Computed Single-Mutation Trials of a Nanobody Against NifW

The target was the nitrogenase-stabilizing/protective protein NifW from Vibrio; the sequence shown may be one domain of it.

Target sequence: MNDRQKQQISALSSAEDFCEYFGIEYSKILLQTKRIPLLRMYHYLLASMEKETEHSFTDYQKALRIAYRQIEKGNELAFNPSNCDGCSDCD

Starting nanobody sequence (both chains numbered sequentially as shown): QVQLVESGGGLVQPRGSLRLSCAASGFIFEIARISWYRQAPGKEREMVSTIGPVGGTTNYSDSVKGRFTISRDNAKNTVYLHMNSLKPEDTAVYYCNARLPGSSPWGQGTQVTVSS

Computed backbone of the complex, before any changes:
């Protein structure tokens, strides 16, 4: 991504801003009720990309589209033992 | 609950082809990174190929690059490993692995044997 795109993305603050910037059709009511689960899923997907370089515009767009689709289906990241210090998968 | 089941292994001649399947259940398949590993007798388990959820990003070990192809079918919750130009050194038990928040479950494995 070029410096202009990086600056534009850094200025985004709301789930609506992200969807509009990346061209993703969304339900306003869904975003108002599921903002936190959506952004948590989005960040998980971005982090799960094993890239040594910066994410491209397309990487951000595809990750957000997947995150939105999962929230739309009623899927959310479960809380897991990673909130437990040193705990392996205890679920 | 979380389950990965490999299938499609068997005996095949050198330079032959085989398709492995990894059927998944009990987790959100569409956001999971799925990998194939293999383990030959007396050796450590090694990564073969991996496929991510975003854009279907794939990676391959040098030993299989150009011969194996990983793909996923989100409608069937299944990952495939298409194995071409098989060699005796590809003989191993092939395992499917999922990368999940807080866990990394494995399948039971499927045996691939390439006759010499």
């Amino acid at each position: 991504m070029n410096d202009r795109q990086k600056q534009q993305i850094s200025a985004l603050s709301s789930a609506e801003d992200f969807c509009e910037y990346f061209g993703i059709e969304y339900s306003k009511i869904l975003l108002q009720t599921k903002r936190i689960p959506l952004l948590r899923m989005y960040h998980y997907l971005l982090a799960s990309m094993e890239k040594e370089t910066e994410h491209s515009f397309t990487d951000y767009q595809k990750a957000l589209r997947i995150a939105y689709r999962q929230i739309e289906k009623g899927n959310e990241l479960a809380f897991n033992p990673s909130n437990c210090d040193g705990c392996s998968d205890c679920d | 609950q979380v389950q990965l089941v490999e299938s499609g292994g068997g005996l095949v001649q050198p330079r032959g082809s085989l398709r492995l399947s990894c059927a998944a259940s009990g987790f959100i398949f569409e956001i999971a990174r799925i990998s194939w590993y293999r383990q030959a007798p007396g050796k450590e388990r090694e990564m073969v190929s991996t496929i991510g959820p975003v854009g279907g990003t794939t990676n391959y070990s040098d030993s299989v690059k150009g011969r194996f192809t990983i793909s996923r079918d989100n409608a069937k919750n299944t990952v495939y490993l298409h194995m071409n130009s098989l060699k005796p050194e590809d003989t191993a038990v092939y395992y499917c692995n999922a990368r999940l928040p807080g866990s990394s479950p494995w399948g039971q494995g499927t045996q691939v044997t390439v006759s010499s």

Structures were modelled, and whether each mutation strengthened, weakened or preserved binding was likewise judged by computation, not measured.

Trial 1. The mutation was Val54→Tyr, in CDR2 of the nanobody. Val54 packed against the target's Leu45, Met49, Lys62 and Ala63, a largely nonpolar patch. The variant came out far behind the starting design in the prediction, so the starting design remained the working design. The model found no dependable placement for the Tyr54 variant. The likely reason is size: a bulky aromatic ring may not fit where a small side chain had been.

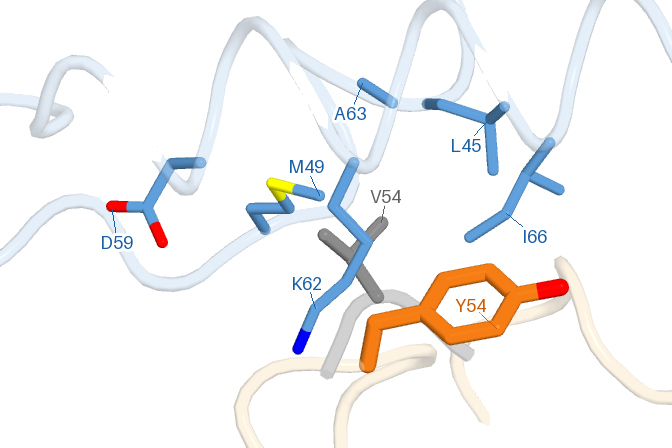
Val54→Tyr, with the old side chain in gray, the new one in orange and target residues, including Leu45, Met49, Lys62 and Ala63, in blue. In every panel, a dashed line is a polar contact in that particular model; the text counts only contacts that most of the models share.

Trial 2. The mutation was Glu30→Arg, in CDR1. Glu30 formed salt bridges with the target's Arg69 and Lys73, and both hydrogen-bonded to and packed against Gln70. Predicted binding was stronger with Arg30, and the variant became the working design. Arg30 packed against Ile66 and Gln70. Elsewhere, the backbone of Ile31 gained a hydrogen bond to Tyr44 and Val54 reached Ile66, while Ile28 lost Gln70 and Arg33 lost its packing on Glu50. Charge does not explain the gain, since arginine gave up two salt bridges; the new packing may have contributed.

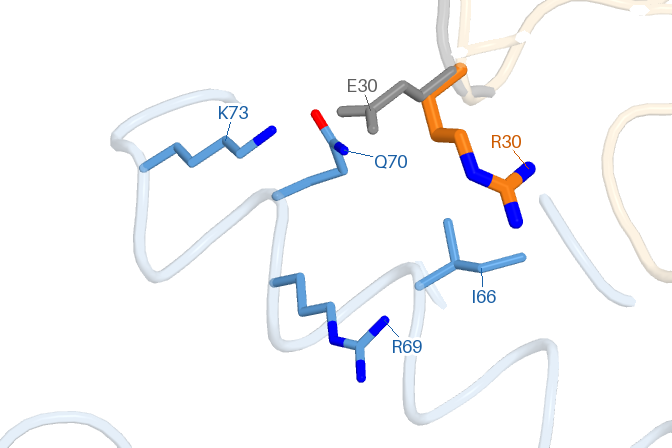
Glu30→Arg, shown with target residues Ile66, Arg69, Gln70 and Lys73.

Trial 3. The mutation was Arg30→Lys, at the same CDR1 position, where Arg30 packed against the target's Ile66 and Gln70. The lysine variant was a far poorer predicted binder, and the working design kept Arg30. No reliable pose emerged for it. Because lysine is also long and positively charged, those two properties alone appear insufficient here; the contacts do not show what else arginine supplied.

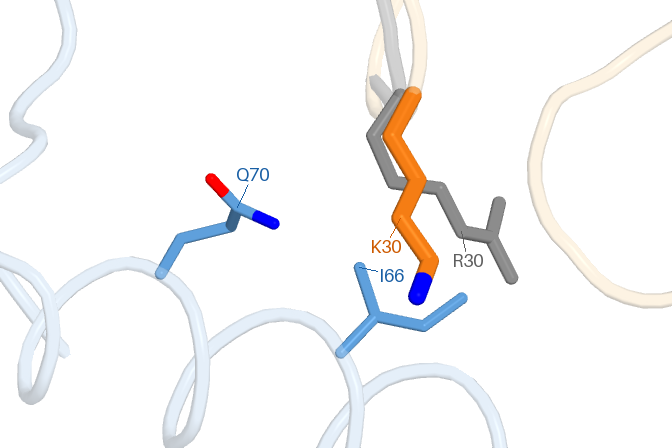
Arg30→Lys, shown with target residues Ile66 and Gln70.

Trial 4. The mutation was Arg99→Glu, in CDR3. Arg99 made only slight contact with the target's Tyr44. Predicted binding was essentially unchanged, and the working design was kept with Arg99. The backbone of Glu99 hydrogen-bonded to Tyr44. A contact made through the backbone depends less on side-chain identity, which may be why reversing the charge mattered little.

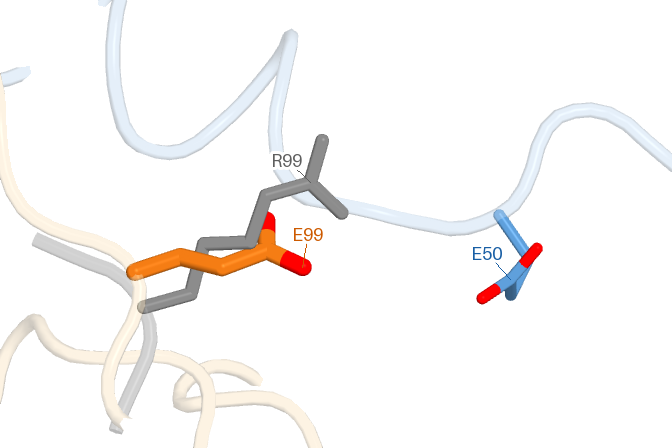
Arg99→Glu, shown with target residue Glu50.

Trial 5. The mutation was Ser104→Asn, late in CDR3. Ser104 had no lasting contact with the target. The asparagine variant came out ahead in the prediction and became the working design. Asn104 did not touch the target steadily either, but the nearby Pro101 now packed against Leu77 as well as Tyr44. The effect may therefore have been indirect, though the contacts do not establish how.

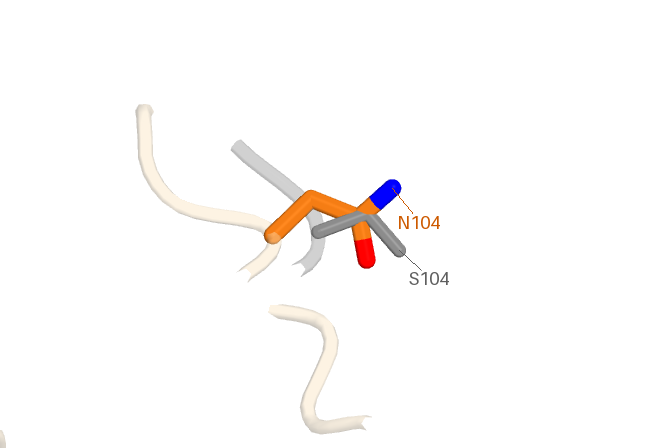
Ser104→Asn, with no target residue close enough to be drawn.

Trial 6. The mutation was Ile31→Tyr, in CDR1. Ile31 packed against the target's Met41, Tyr44, Leu45 and Gln70, and its backbone hydrogen-bonded to Tyr44. The variant was predicted to bind far more weakly, so Ile31 stayed in the working design. The model gave no trustworthy pose for Tyr31. Its larger, more polar side chain was probably a poor substitute for isoleucine in this mostly nonpolar setting.

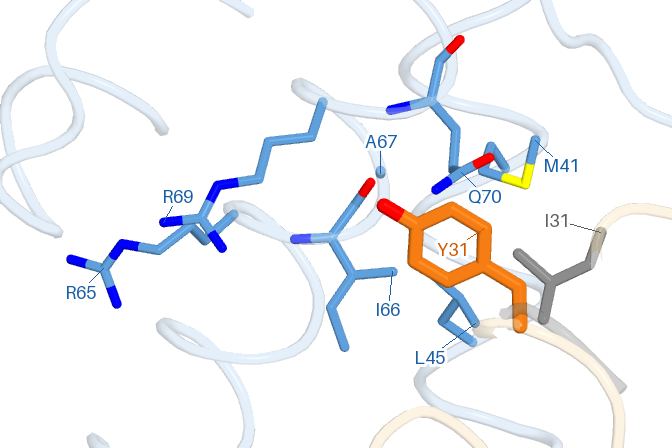
Ile31→Tyr, laid onto the earlier design's pose, with target residues including Met41, Leu45, Ile66 and Gln70.

Trial 7. The mutation was Val54→Thr, in CDR2. By now Val54 packed against the target's Leu45, Met49, Lys62, Ala63 and Ile66. Thr54 was expected to be a far weaker binder, and the working design retained valine. The predicted pose shifted, and Thr54 kept only Met49 and Lys62. Arg33 regained packing on Glu50, but Ile31 lost Gln70. Threonine is close to valine in size but more polar, so polarity is the likely problem beside Leu45, Ala63 and Ile66.

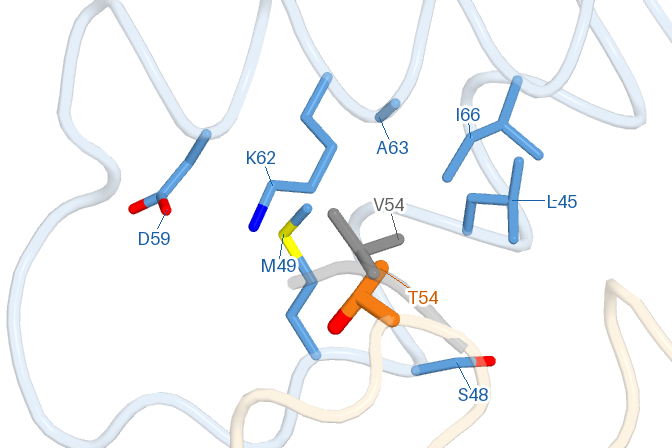
Val54→Thr, shown with target residues including Leu45, Met49, Lys62, Ala63 and Ile66.

Trial 8. The mutation was Ile28→Phe, at the start of CDR1, where Ile28 packed against the target's Asn75, in a loop. In the prediction, the variant fell far behind, leaving the working design unchanged. Phe28 touched both Asn75 and Glu76, and neighboring Phe27 also packed on Asn75. More contact thus accompanied a worse result. A large aromatic side chain may suit these polar residues poorly, but the contacts do not settle the matter.

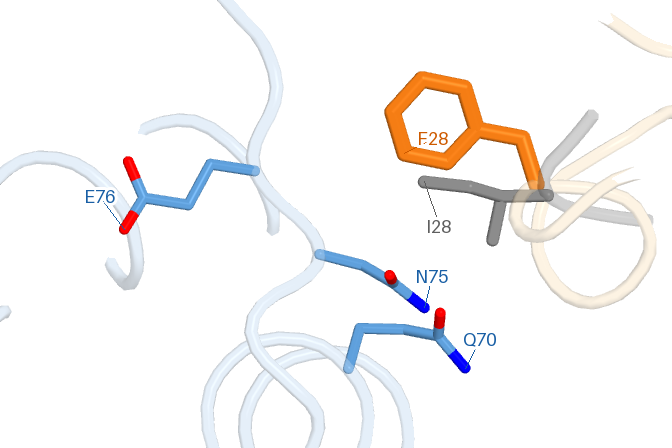
Ile28→Phe, shown with target residues Gln70, Asn75 and Glu76.

Trial 9. The mutation was Arg30→Val, in CDR1, with Arg30 still packed against the target's Ile66 and Gln70. Val30 made a far poorer predicted binder, and arginine was carried forward in the working design. The model again lacked a confident placement. Valine is shorter and uncharged, so it probably could not replace arginine's reach, although the earlier lysine result suggests that length and charge are not the whole requirement.

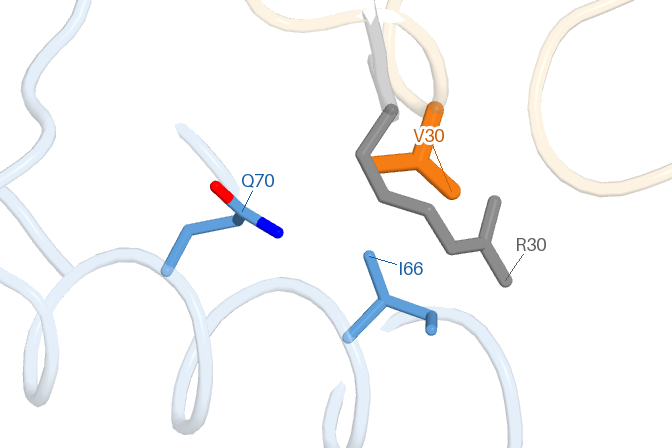
Arg30→Val, shown with target residues Ile66 and Gln70.

Trial 10. The mutation was Gly55→Leu, in CDR2. Gly55, which has no side chain beyond hydrogen, made only marginal contact with the target's Lys62. The leucine variant was predicted to bind more tightly and became the working design. Leu55 packed against Met49, Lys51 and Asp59. The Val54 backbone gained a hydrogen bond to Lys62, the Thr57 side chain one to the backbone of Glu50, and Asn59 one to Glu50. Pro53 lost Leu45, and Val54 lost its packing on Lys62. The added nonpolar surface, especially against Met49, is a plausible source of the gain.

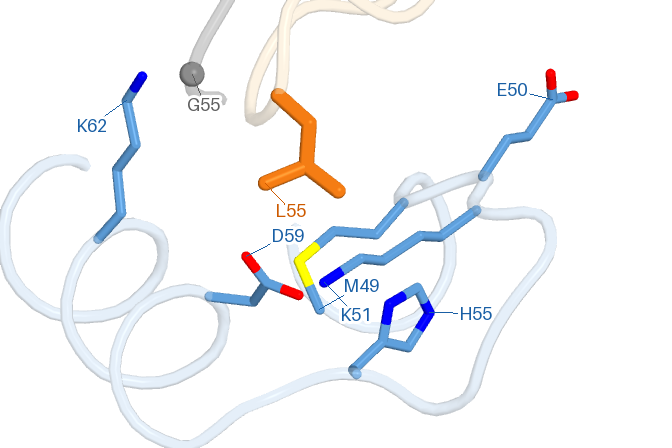
Gly55→Leu, shown with target residues including Met49, Glu50, Lys51, Asp59 and Lys62.

Trial 11. The mutation was Pro101→Phe, in CDR3, where Pro101 packed against the target's Tyr44 and Leu77. Predicted binding was weaker, and the working design kept proline. Phe101 held both contacts and added Ala78, but Thr57 lost its hydrogen bond to the Glu50 backbone. The larger ring may have disturbed the fit enough to outweigh its extra contact.

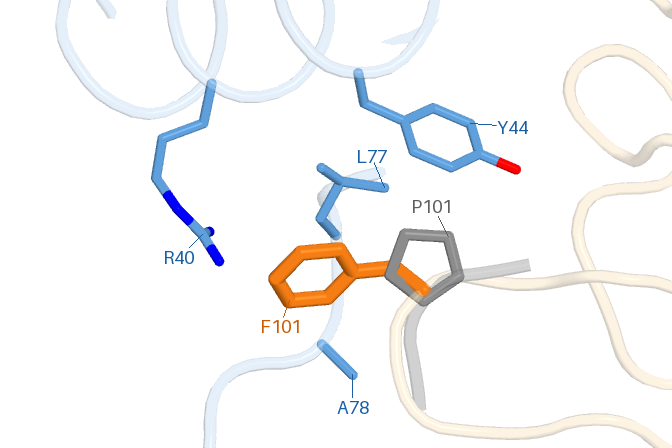
Pro101→Phe, shown with target residues Arg40, Tyr44, Leu77 and Ala78.

Trial 12. The mutation was Ile31→Thr, in CDR1. Ile31 packed against the target's Met41, Tyr44 and Leu45 and made a backbone hydrogen bond to Tyr44. The threonine variant came out behind in the prediction, so the working design did not change. Thr31 still packed on Met41 and Leu45 but lost both interactions with Tyr44; Ile28 gained Glu76. The more polar side chain was probably less suited to this nonpolar contact area.

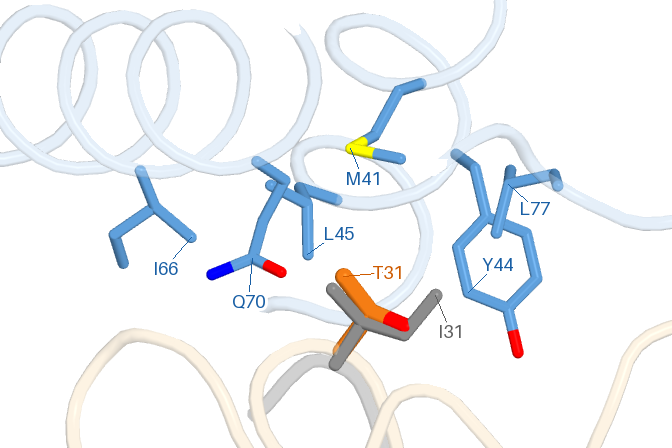
Ile31→Thr, shown with target residues including Met41, Tyr44 and Leu45.

Trial 13. The mutation was Ile28→His, in CDR1. Ile28 now packed against the target's Gln70 and Asn75. His28 was a poorer predicted binder, and isoleucine remained in the working design. Histidine kept Asn75 but lost Gln70. Its polar ring may have been a weaker packing partner than isoleucine's nonpolar side chain.

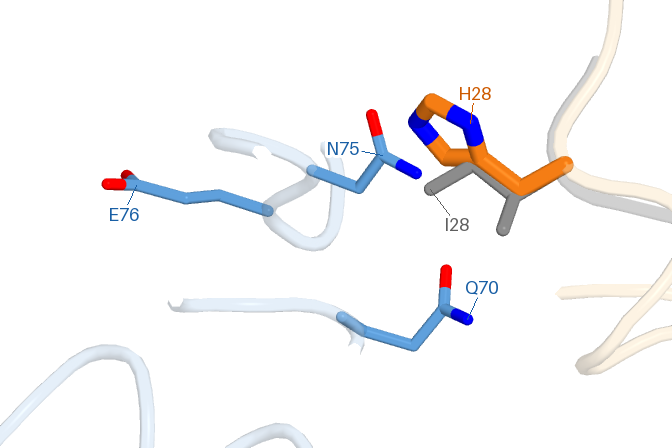
Ile28→His, shown with target residues Gln70, Asn75 and Glu76.

Trial 14. The mutation was Val54→Met, in CDR2. Val54 packed against the target's Leu45, Met49, Ala63 and Ile66, with a backbone hydrogen bond to Lys62. The variant was predicted to bind far more weakly, and the working design kept Val54. Met54 preserved all of these contacts and added packing on Lys62. However, Leu55 lost Asp59, while Thr57 and Asn59 lost their hydrogen bonds to Glu50. Methionine is nonpolar but longer, so its size may have upset the neighboring CDR2 contacts.

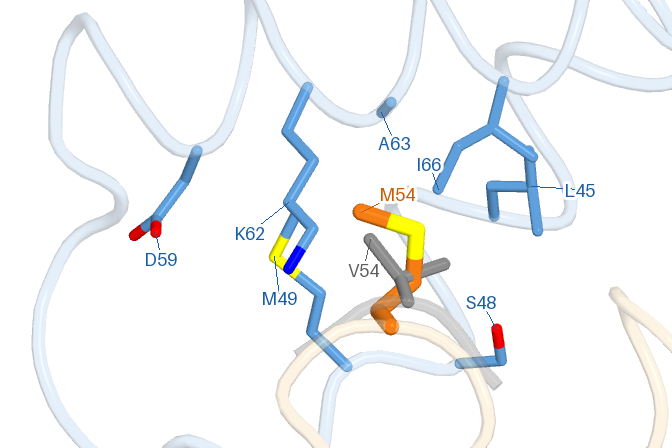
Val54→Met, shown with target residues including Leu45, Met49, Lys62, Ala63 and Ile66.

Trial 15. The mutation was Pro101→Arg, in CDR3, where Pro101 packed on the target's Tyr44 and Leu77. Arg101 was expected to be a weaker binder, and the working design was unchanged. Arginine still packed on both residues, but Asn59 lost its hydrogen bond to Glu50. A long, charged side chain was probably a less suitable partner for Leu77 than compact proline.

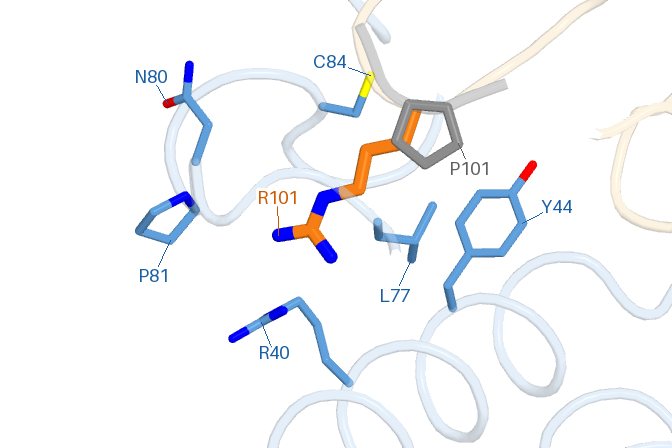
Pro101→Arg, shown with target residues including Arg40, Tyr44 and Leu77.

Trial 16. The mutation was Ile31→Val, in CDR1. Ile31 packed against the target's Met41, Tyr44 and Leu45, and its backbone hydrogen-bonded to Tyr44. The prediction placed the two about level, and the working design kept isoleucine. Val31 retained the hydrogen bond and the packing on Tyr44 and Leu45, losing only Met41. Valine is slightly smaller but equally nonpolar, which probably explains the tolerance.

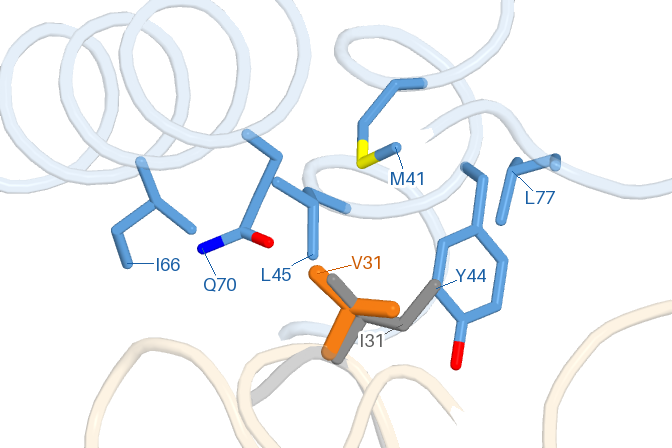
Ile31→Val, shown with target residues including Met41, Tyr44 and Leu45.

Trial 17. The mutation was Gly102→Phe, in CDR3. Gly102 had no steady contact with the target. The variant was a poorer predicted binder, and glycine stayed in the working design. Phe102 packed against Ala78, Phe79 and Asn80, so new contact did not bring a predicted benefit. The bulk of phenylalanine may have carried a cost that the contacts do not reveal.

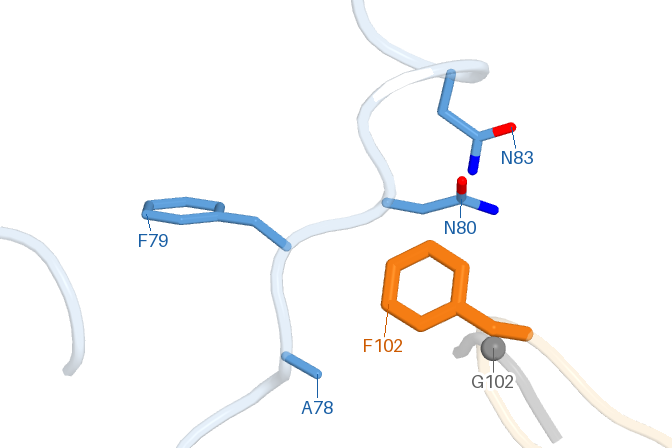
Gly102→Phe, shown with target residues Ala78, Phe79, Asn80 and Asn83.

Trial 18. The mutation was Ile28→Arg, in CDR1, where Ile28 packed on the target's Gln70 and Asn75. Arg28 came out far behind in the prediction, and the working design again kept isoleucine. Arg28 packed on Asn75 and its side chain hydrogen-bonded to the Glu76 backbone, but contact with Gln70 was lost, both here and at Arg30. The new polar interaction apparently did not compensate for the lost packing.

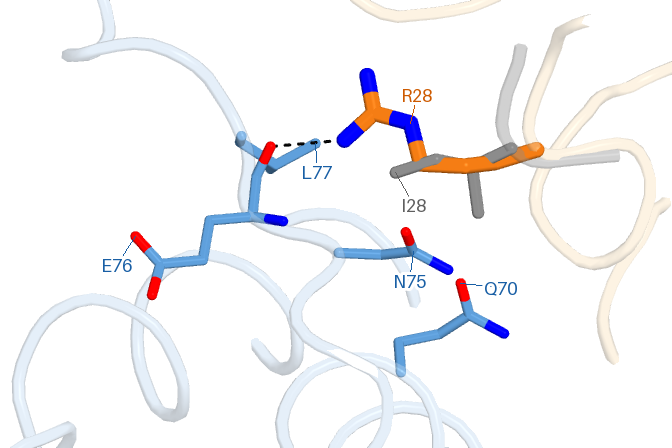
Ile28→Arg, shown with target residues Gln70, Asn75, Glu76 and Leu77.

The best design overall was therefore the working design from trial 10, carrying Glu30→Arg, Ser104→Asn and Gly55→Leu. It was predicted to bind far more tightly than the starting design.

Final nanobody sequence: QVQLVESGGGLVQPRGSLRLSCAASGFIFRIARISWYRQAPGKEREMVSTIGPVLGTTNYSDSVKGRFTISRDNAKNTVYLHMNSLKPEDTAVYYCNARLPGSNPWGQGTQVTVSS

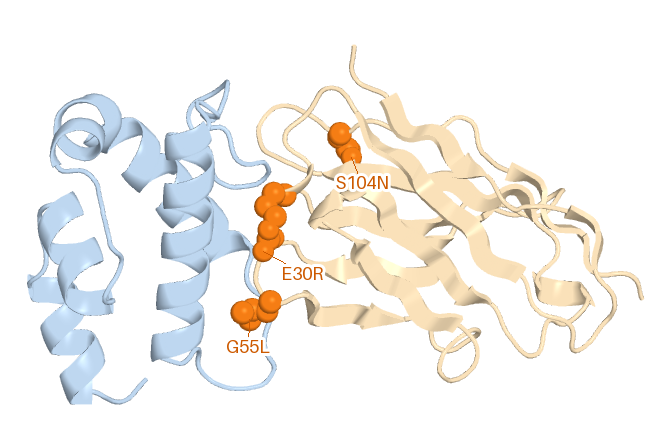
The whole final complex, with the target in pale blue, the nanobody in pale orange and the side chains that differ from the start as orange spheres.

What the predictions favor against this target is a close, mostly nonpolar fit from CDR1 and CDR2, supported by CDR3. Position 54 favored compact, nonpolar valine over threonine, methionine and tyrosine. Position 31 accepted isoleucine or valine beside Tyr44 and Leu45, but not threonine or tyrosine. Position 28 favored isoleucine over phenylalanine, histidine and arginine. Position 30 favored arginine over glutamate, lysine and valine, for reasons only partly visible in the contacts. At position 55, leucine improved on glycine by covering Met49, Lys51 and Asp59.

In CDR3, compact proline was preferred at 101 and glycine at 102. Asparagine at 104 helped without touching the target, so its role remains unclear. Arg99 formed a salt bridge with Asp85 in the final model, yet glutamate had scored level there in an earlier design, leaving its importance uncertain. Arg33, Thr57 and Asn59 all engaged Glu50; they were never varied, but keeping them seems prudent. The predictions advise against bulk at 54, 101 and 102 and polar replacements at 31 and 54. They also caution against counting a new contact as a gain when it may disturb established ones.